# Side-chain substitutions in a minibinder against a glyoxalase-family protein

The surface covered by this 73-residue minibinder is a largely hydrophobic stretch of β-strands and adjoining loops on a glyoxalase/fosfomycin resistance/dioxygenase domain-containing protein from Eubacteriales. All structures and outcomes described here come from computational prediction, not measurement, and real binding may differ.

Target sequence: MKSIIPNISVENCRDALEFYKSVFGGEIKMVKTADNSDMFKGHEGKIMHSELHIAPNCIMYFTDLFGERAQHTNVQLVLELDSREQIEKVYAELSKEDAIIIFELQKTFWGAHHAVLKDKYAVTWGLNYTEMG

Starting binder sequence: QTLRGLRREFKRLLAQLGLPEGQAFLERRYERFRARYAGGDPDSEEAISLFEAGMSTLLTVAVRAAEERRRRQ

The target's strands present Ile100, Ile102, Phe103, His114 and Val116, alongside the polar Gln106 and Lys118. Its loops contribute His72, Gln76, Glu104, Phe109 and Trp110. The binder meets this surface mainly through its second and third helices. Each step makes one substitution in the parent sequence, meaning the best design up to that point.

## R29S

Under R29S, the predicted affinity barely moves, and the parent sequence is retained. In the binder's second helix, Arg29 packs against target Phe103 and hydrogen-bonds to Gln106 and the backbone of Glu104 and His114. Serine keeps the Phe103 and Gln106 contacts but gives up the backbone bonds. Binder Phe25 and Arg28 now also reach target Gln106, which may compensate.

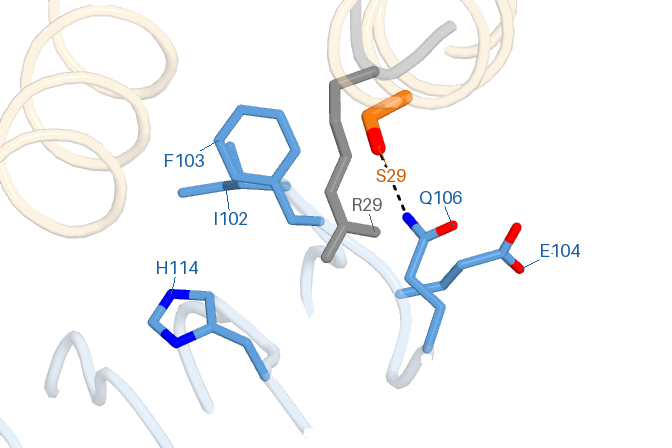
R29S near target Phe103, Glu104, Gln106 and His114, with the old side chain in gray, the new one in orange and target residues in blue. Only one of the repeated predictions is pictured each time, with dashes for its possible hydrogen bonds; the discussion ignores those that don't recur across predictions.

## L50K

Next to the parent sequence, the L50K variant is predicted to bind far worse. Leu50, in the binder's third helix, rests on target Ile100, Ile102 and Lys118; with lysine, no reliable complex emerges. A positive charge probably suits neither the hydrophobic isoleucines nor the neighboring lysine.

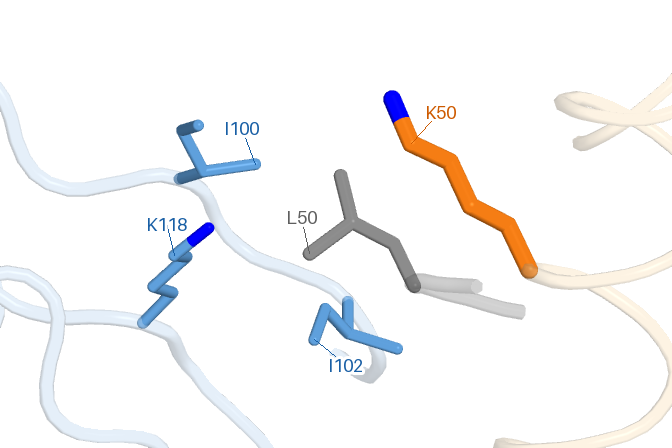
L50K with target Ile100, Ile102 and Lys118.

## G54L

Relative to the parent sequence, G54L makes the modelled interaction much weaker. Gly54 of the third helix only grazes target Ile102, Phe103 and Val116, and the leucine variant cannot be placed with confidence. Although these neighbors are hydrophobic, the helix apparently lies too close to them to admit a bulky side chain.

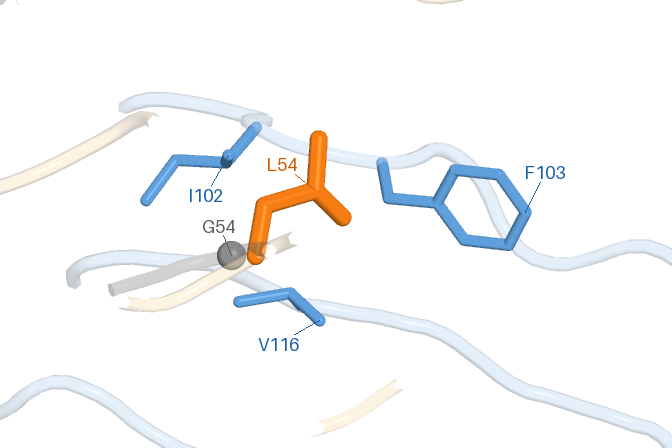
G54L with target Ile102, Phe103 and Val116.

## F33M

With F33M, the computed complex seems much more loosely bound. Phe33 in the second helix packs against target Ile102, whereas methionine leaves the binding mode uncertain. Methionine is also hydrophobic, so the loss may reflect the shape and rigidity of the aromatic ring.

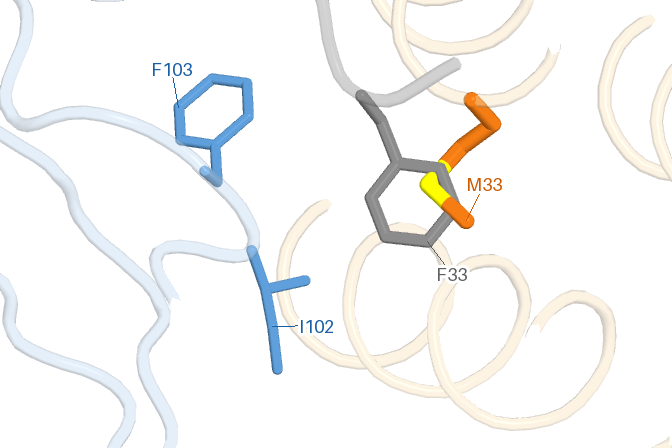
F33M with target Ile102 and Phe103.

## R32L

The R32L variant is expected to bind about as well as the parent sequence, which stays in place. Arg32 in the second helix forms a salt bridge with target Glu104, while leucine merely brushes Gln106. The ion pair seems dispensable, as is common where water competes for charged groups.

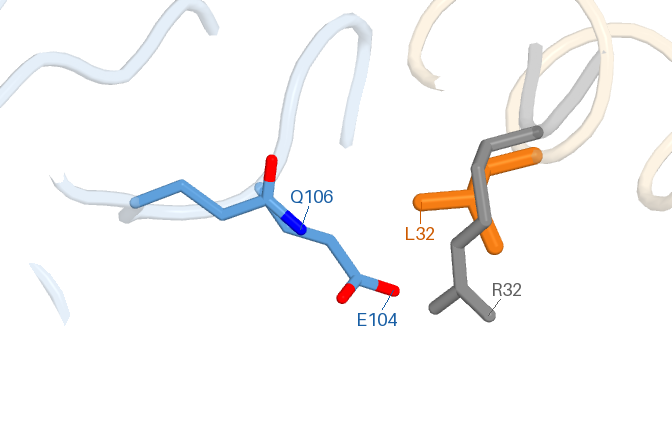
R32L with target Glu104 and Gln106.

## E21V

Under E21V, the predicted affinity falls. Both glutamate and valine pack against target Phe109 from the second helix, but contacts shift elsewhere. Binder Val61 gains target Val78 and His114, binder Phe25 leaves Thr108, and binder Arg29 loses its hydrogen bonds to the target backbone. The cost may lie in this rearrangement, since the local contact does not explain it.

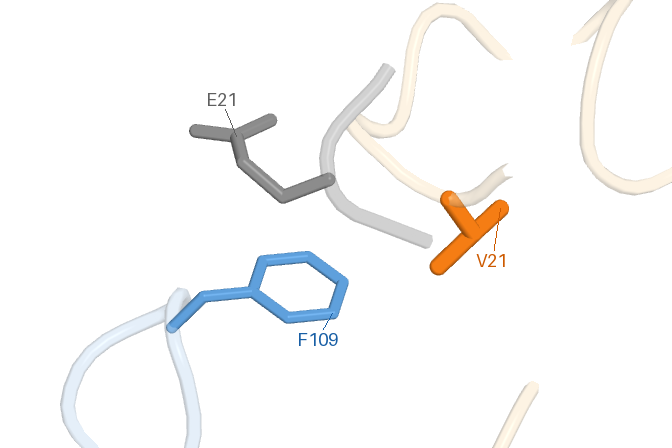
E21V beside target Phe109, with the old binder laid onto the new pose.

## L50F

Next to the parent sequence, the L50F variant binds far worse in the model. Leucine's packing on target Ile100, Ile102 and Lys118 gives way to an unresolved binding mode. Together with L50K, this suggests that the site requires both hydrophobicity and a fit close to that of leucine.

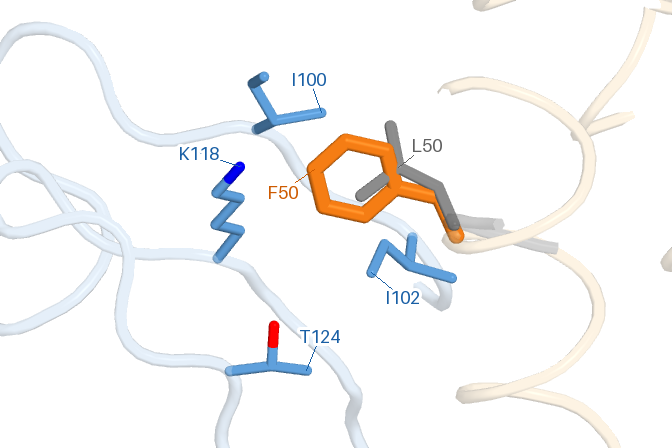
L50F with target Ile100, Ile102, Lys118 and Thr124.

## S49L

Relative to the parent sequence, S49L leaves the predicted interaction neither stronger nor weaker and is not adopted. Ser49 in the third helix lies just within reach of target His72, and leucine packs against it, while binder Arg36 trades packing on target Ile101 for Ile100. Extra hydrophobic contact with this loop appears to add little.

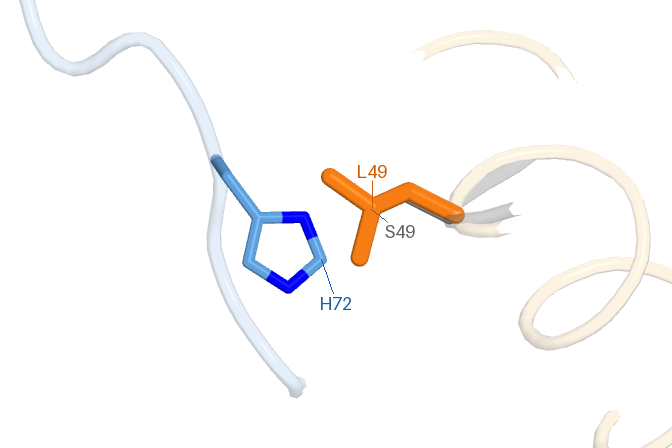
S49L beside target His72.

## Y37Q

With Y37Q, the modelled complex seems about as tightly bound, so the parent sequence stands. Tyr37 in the second helix leans on target Ile100, whereas glutamine makes no persistent contact. Binder Arg29 gains a hydrogen bond to target His114. The tyrosine's packing is apparently minor or readily offset.

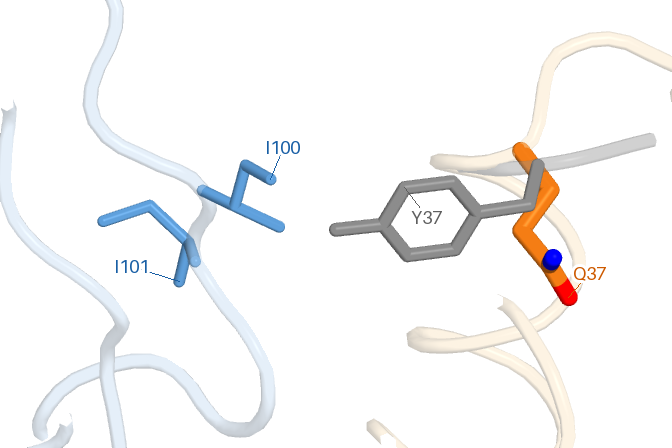
Y37Q with target Ile100 and Ile101.

## L19I

For L19I, the prediction is essentially unchanged binding, and leucine is kept. Either isomer packs against target Phe109 from a binder loop, which suggests that this contact tolerates a change in branching.

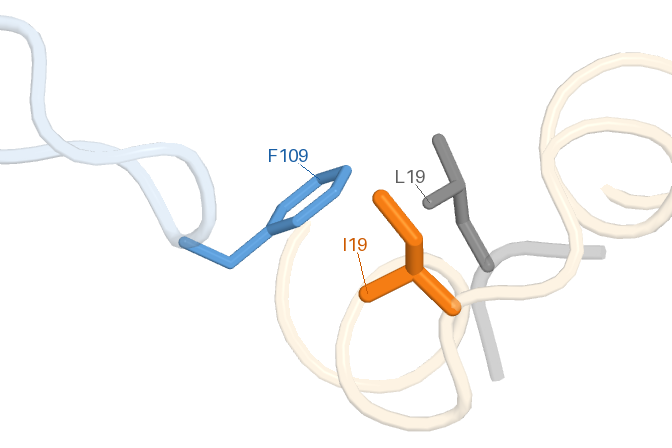
L19I beside target Phe109.

## F33A

Under F33A, the computed affinity drops sharply. Alanine removes the ring that covers target Ile102, and the model finds no dependable placement for the binder. With methionine also failing, the large, flat side chain appears important, whether for the contact itself or for supporting the binder's fold.

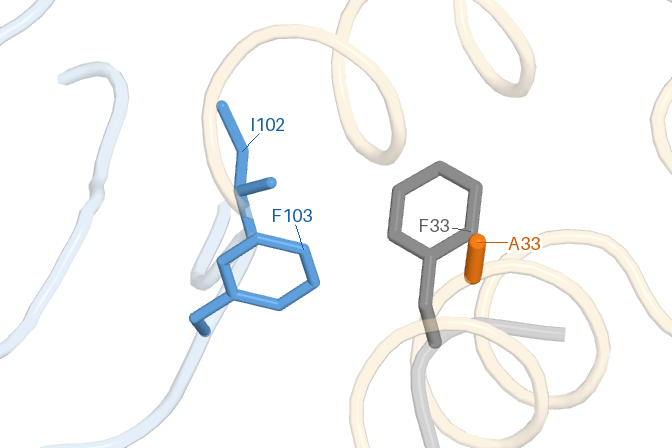
F33A with target Ile102 and Phe103, the variant laid onto the earlier design's pose.

## L58R

Next to the parent sequence, the L58R variant is expected to bind much worse. Leu58 in the third helix sits among target Phe103, Trp110 and His114, and arginine yields no credible complex. A long, charged side chain is probably hard to accommodate among these rings.

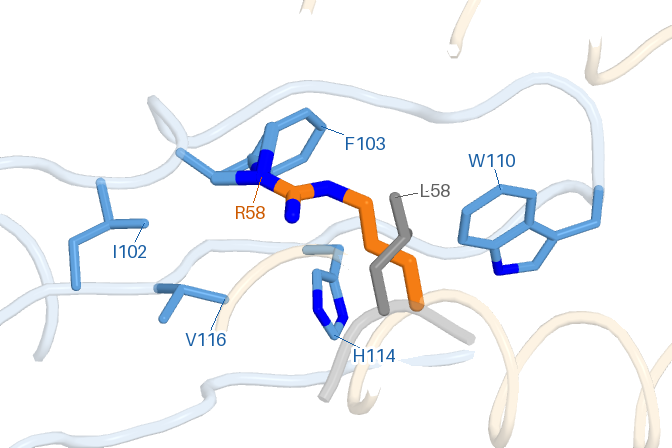
L58R with target Ile102, Phe103, Trp110, His114 and Val116.

## A62S

Relative to the parent sequence, A62S makes no clear difference to the predicted interaction and is set aside. Alanine and serine both pack against target Trp110 from the third helix, so a small hydroxyl seems acceptable. Elsewhere, binder Arg29 moves a hydrogen bond from target Gln106 to His114, and binder Phe25 picks up Gln106.

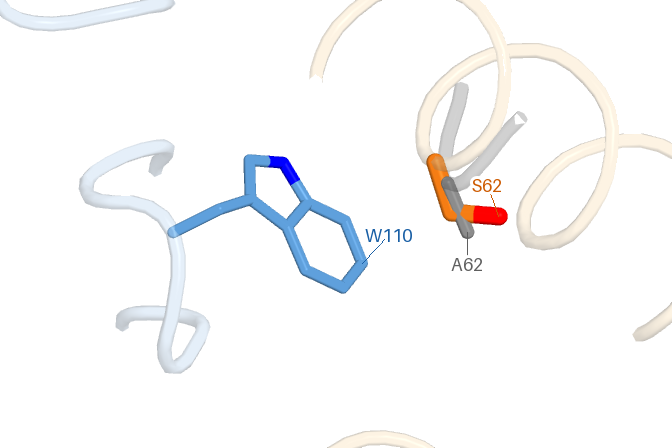
A62S beside target Trp110.

## F51W

With F51W, the predicted complex seems more loosely bound. Phe51 in the third helix packs against target Phe103, but tryptophan contacts Ile102 instead. Binder Arg29 loses its bonds to the target backbone and binder Arg36 its packing on Ile101, although binder Phe25 and Val61 gain contacts. The larger ring may disturb how the helices sit on the strands.

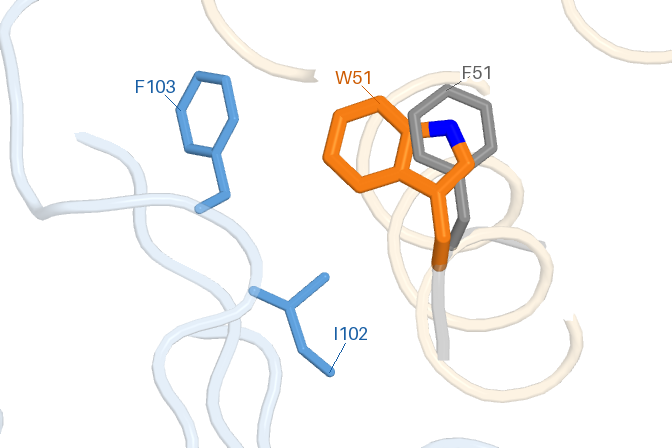
F51W with target Ile102 and Phe103.

## L58S

The L58S variant is predicted to bind better and becomes the parent sequence. Serine gives up leucine's packing on target Phe103 and Trp110, but stays against His114 and hydrogen-bonds to it. The gain comes even though binder Phe25 leaves target Thr108 and binder Arg29 loses bonds to Gln106 and the Glu104 backbone. Given the arginine result, this site seems to favor a compact polar group that can pair with the histidine without crowding it.

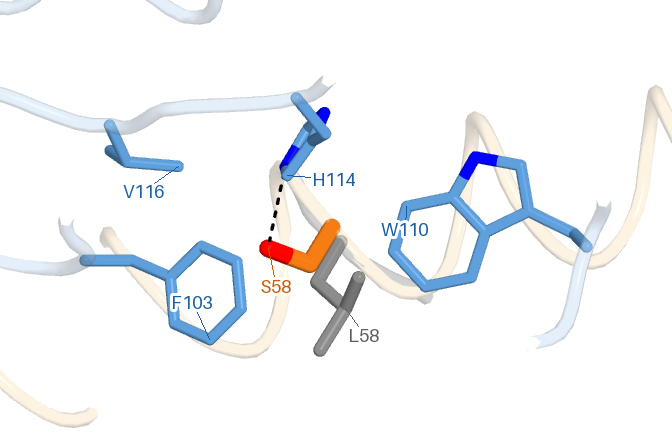
L58S with target Phe103, Trp110, His114 and Val116.

## A53Y

Under A53Y, the modelled affinity declines from that of the new parent sequence. Ala53 in the third helix touches target Gln76. Tyrosine retains this contact, extends over His72, Thr73 and Asn74, and hydrogen-bonds to the Thr73 backbone. The added contacts do not account for the decline, though covering polar groups can carry a desolvation cost.

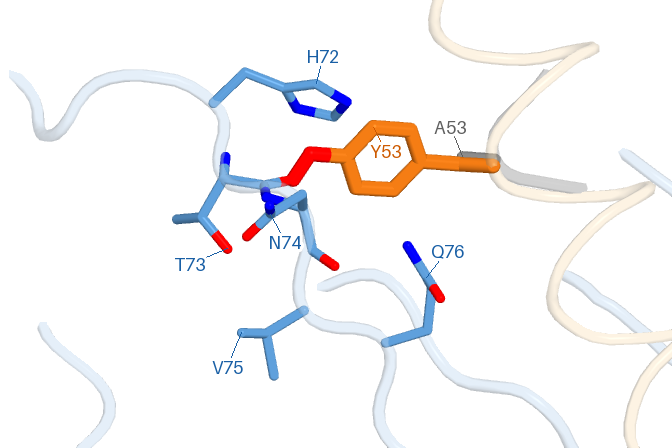
A53Y with target residues His72 through Gln76.

## E21R

Next to the parent sequence, the E21R variant binds about equally well in the prediction and is not carried forward. Glutamate packs against target Phe109, while arginine only skims it. The sign of the charge thus seems unimportant. Valine's poorer result, in the earlier background, may reflect its β-branched shape, which is less suited to a helix.

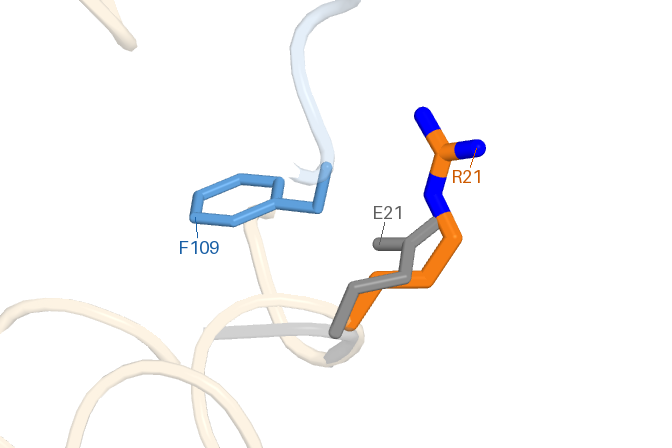
E21R beside target Phe109.

## R29Q

Relative to the parent sequence, R29Q makes the predicted interaction much stronger, and it is carried forward with L58S. In the Ser58 background, Arg29 only packs against target Phe103. Glutamine keeps that packing and restores a hydrogen bond to Gln106, while binder Arg36 gains one to the target's Ile102 backbone. A neutral amide of intermediate length plausibly fits this spot well. Serine also bonded to Gln106 without benefit, but in the Leu58 background, so the bond alone may not explain the gain.

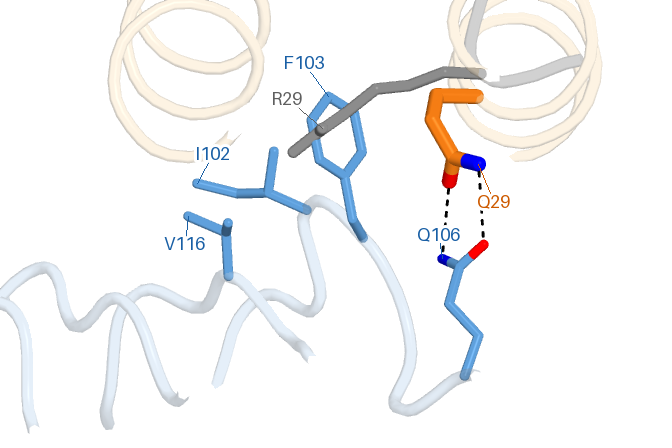
R29Q with target Ile102, Phe103, Gln106 and Val116.

## P42L

With P42L, the computed complex seems just as tightly bound, and proline is retained. Neither residue in this binder loop makes lasting contact with the target. Binder Tyr37 gains packing on target Ile100, while binder Phe33 and Arg36 lose their contacts with Ile102, with no evident net effect.

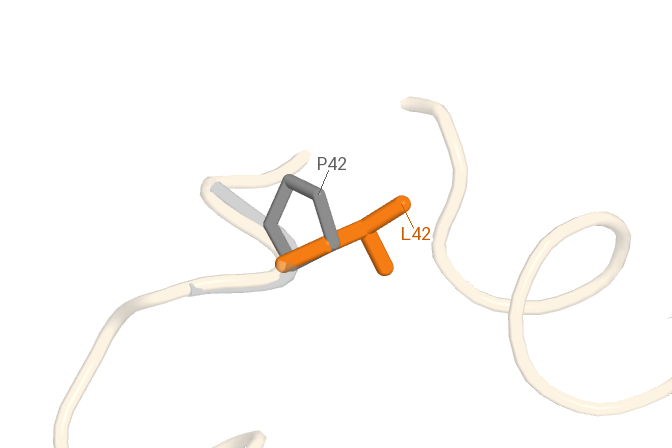
P42L, with no target residue close enough to be drawn.

## The resulting design

The best design is R29Q/L58S. Its interface is modelled with confidence, and it is predicted to bind far better than the starting sequence.

Final binder sequence: QTLRGLRREFKRLLAQLGLPEGQAFLERQYERFRARYAGGDPDSEEAISLFEAGMSTSLTVAVRAAEERRRRQ

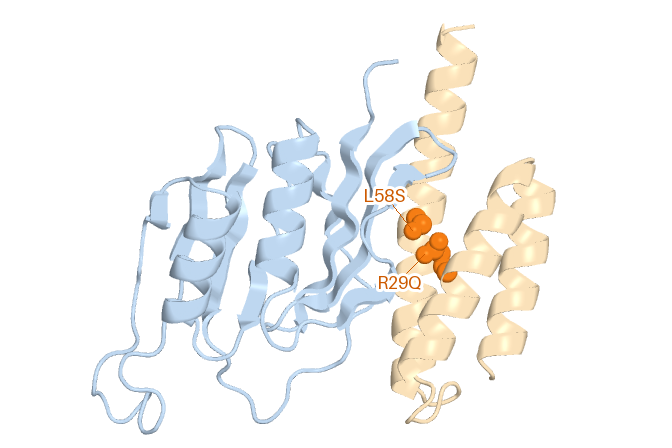
The whole final complex, with the target in pale blue, the binder in pale orange and the side chains that differ from the start as orange spheres.

## What the predictions favor on this target

The predictions favor a closely fitted hydrophobic core over target Ile100, Ile102 and Phe103. On the binder, this means phenylalanine at positions 33 and 51, leucine at 50, and glycine at 54, where space appears tight. Beside that core, they favor neutral hydrogen-bonding side chains: Gln29 toward target Gln106 and the small Ser58 toward target His114. Binder Arg36 bonds to the target's strand backbone, and binder Phe25, Val61 and Ala65 cover target Trp110, although none of these was varied.

The changes to avoid are a positive charge at binder position 50 or 58, added bulk at 50, 51, 53 or 54, loss of the ring at 33, and valine at 21. Binder positions 19, 32, 37, 42, 49 and 62 tolerate the substitutions tried. Overall, predicted affinity appears to depend more on side-chain fit over the target's strands than on additional contact with its loops.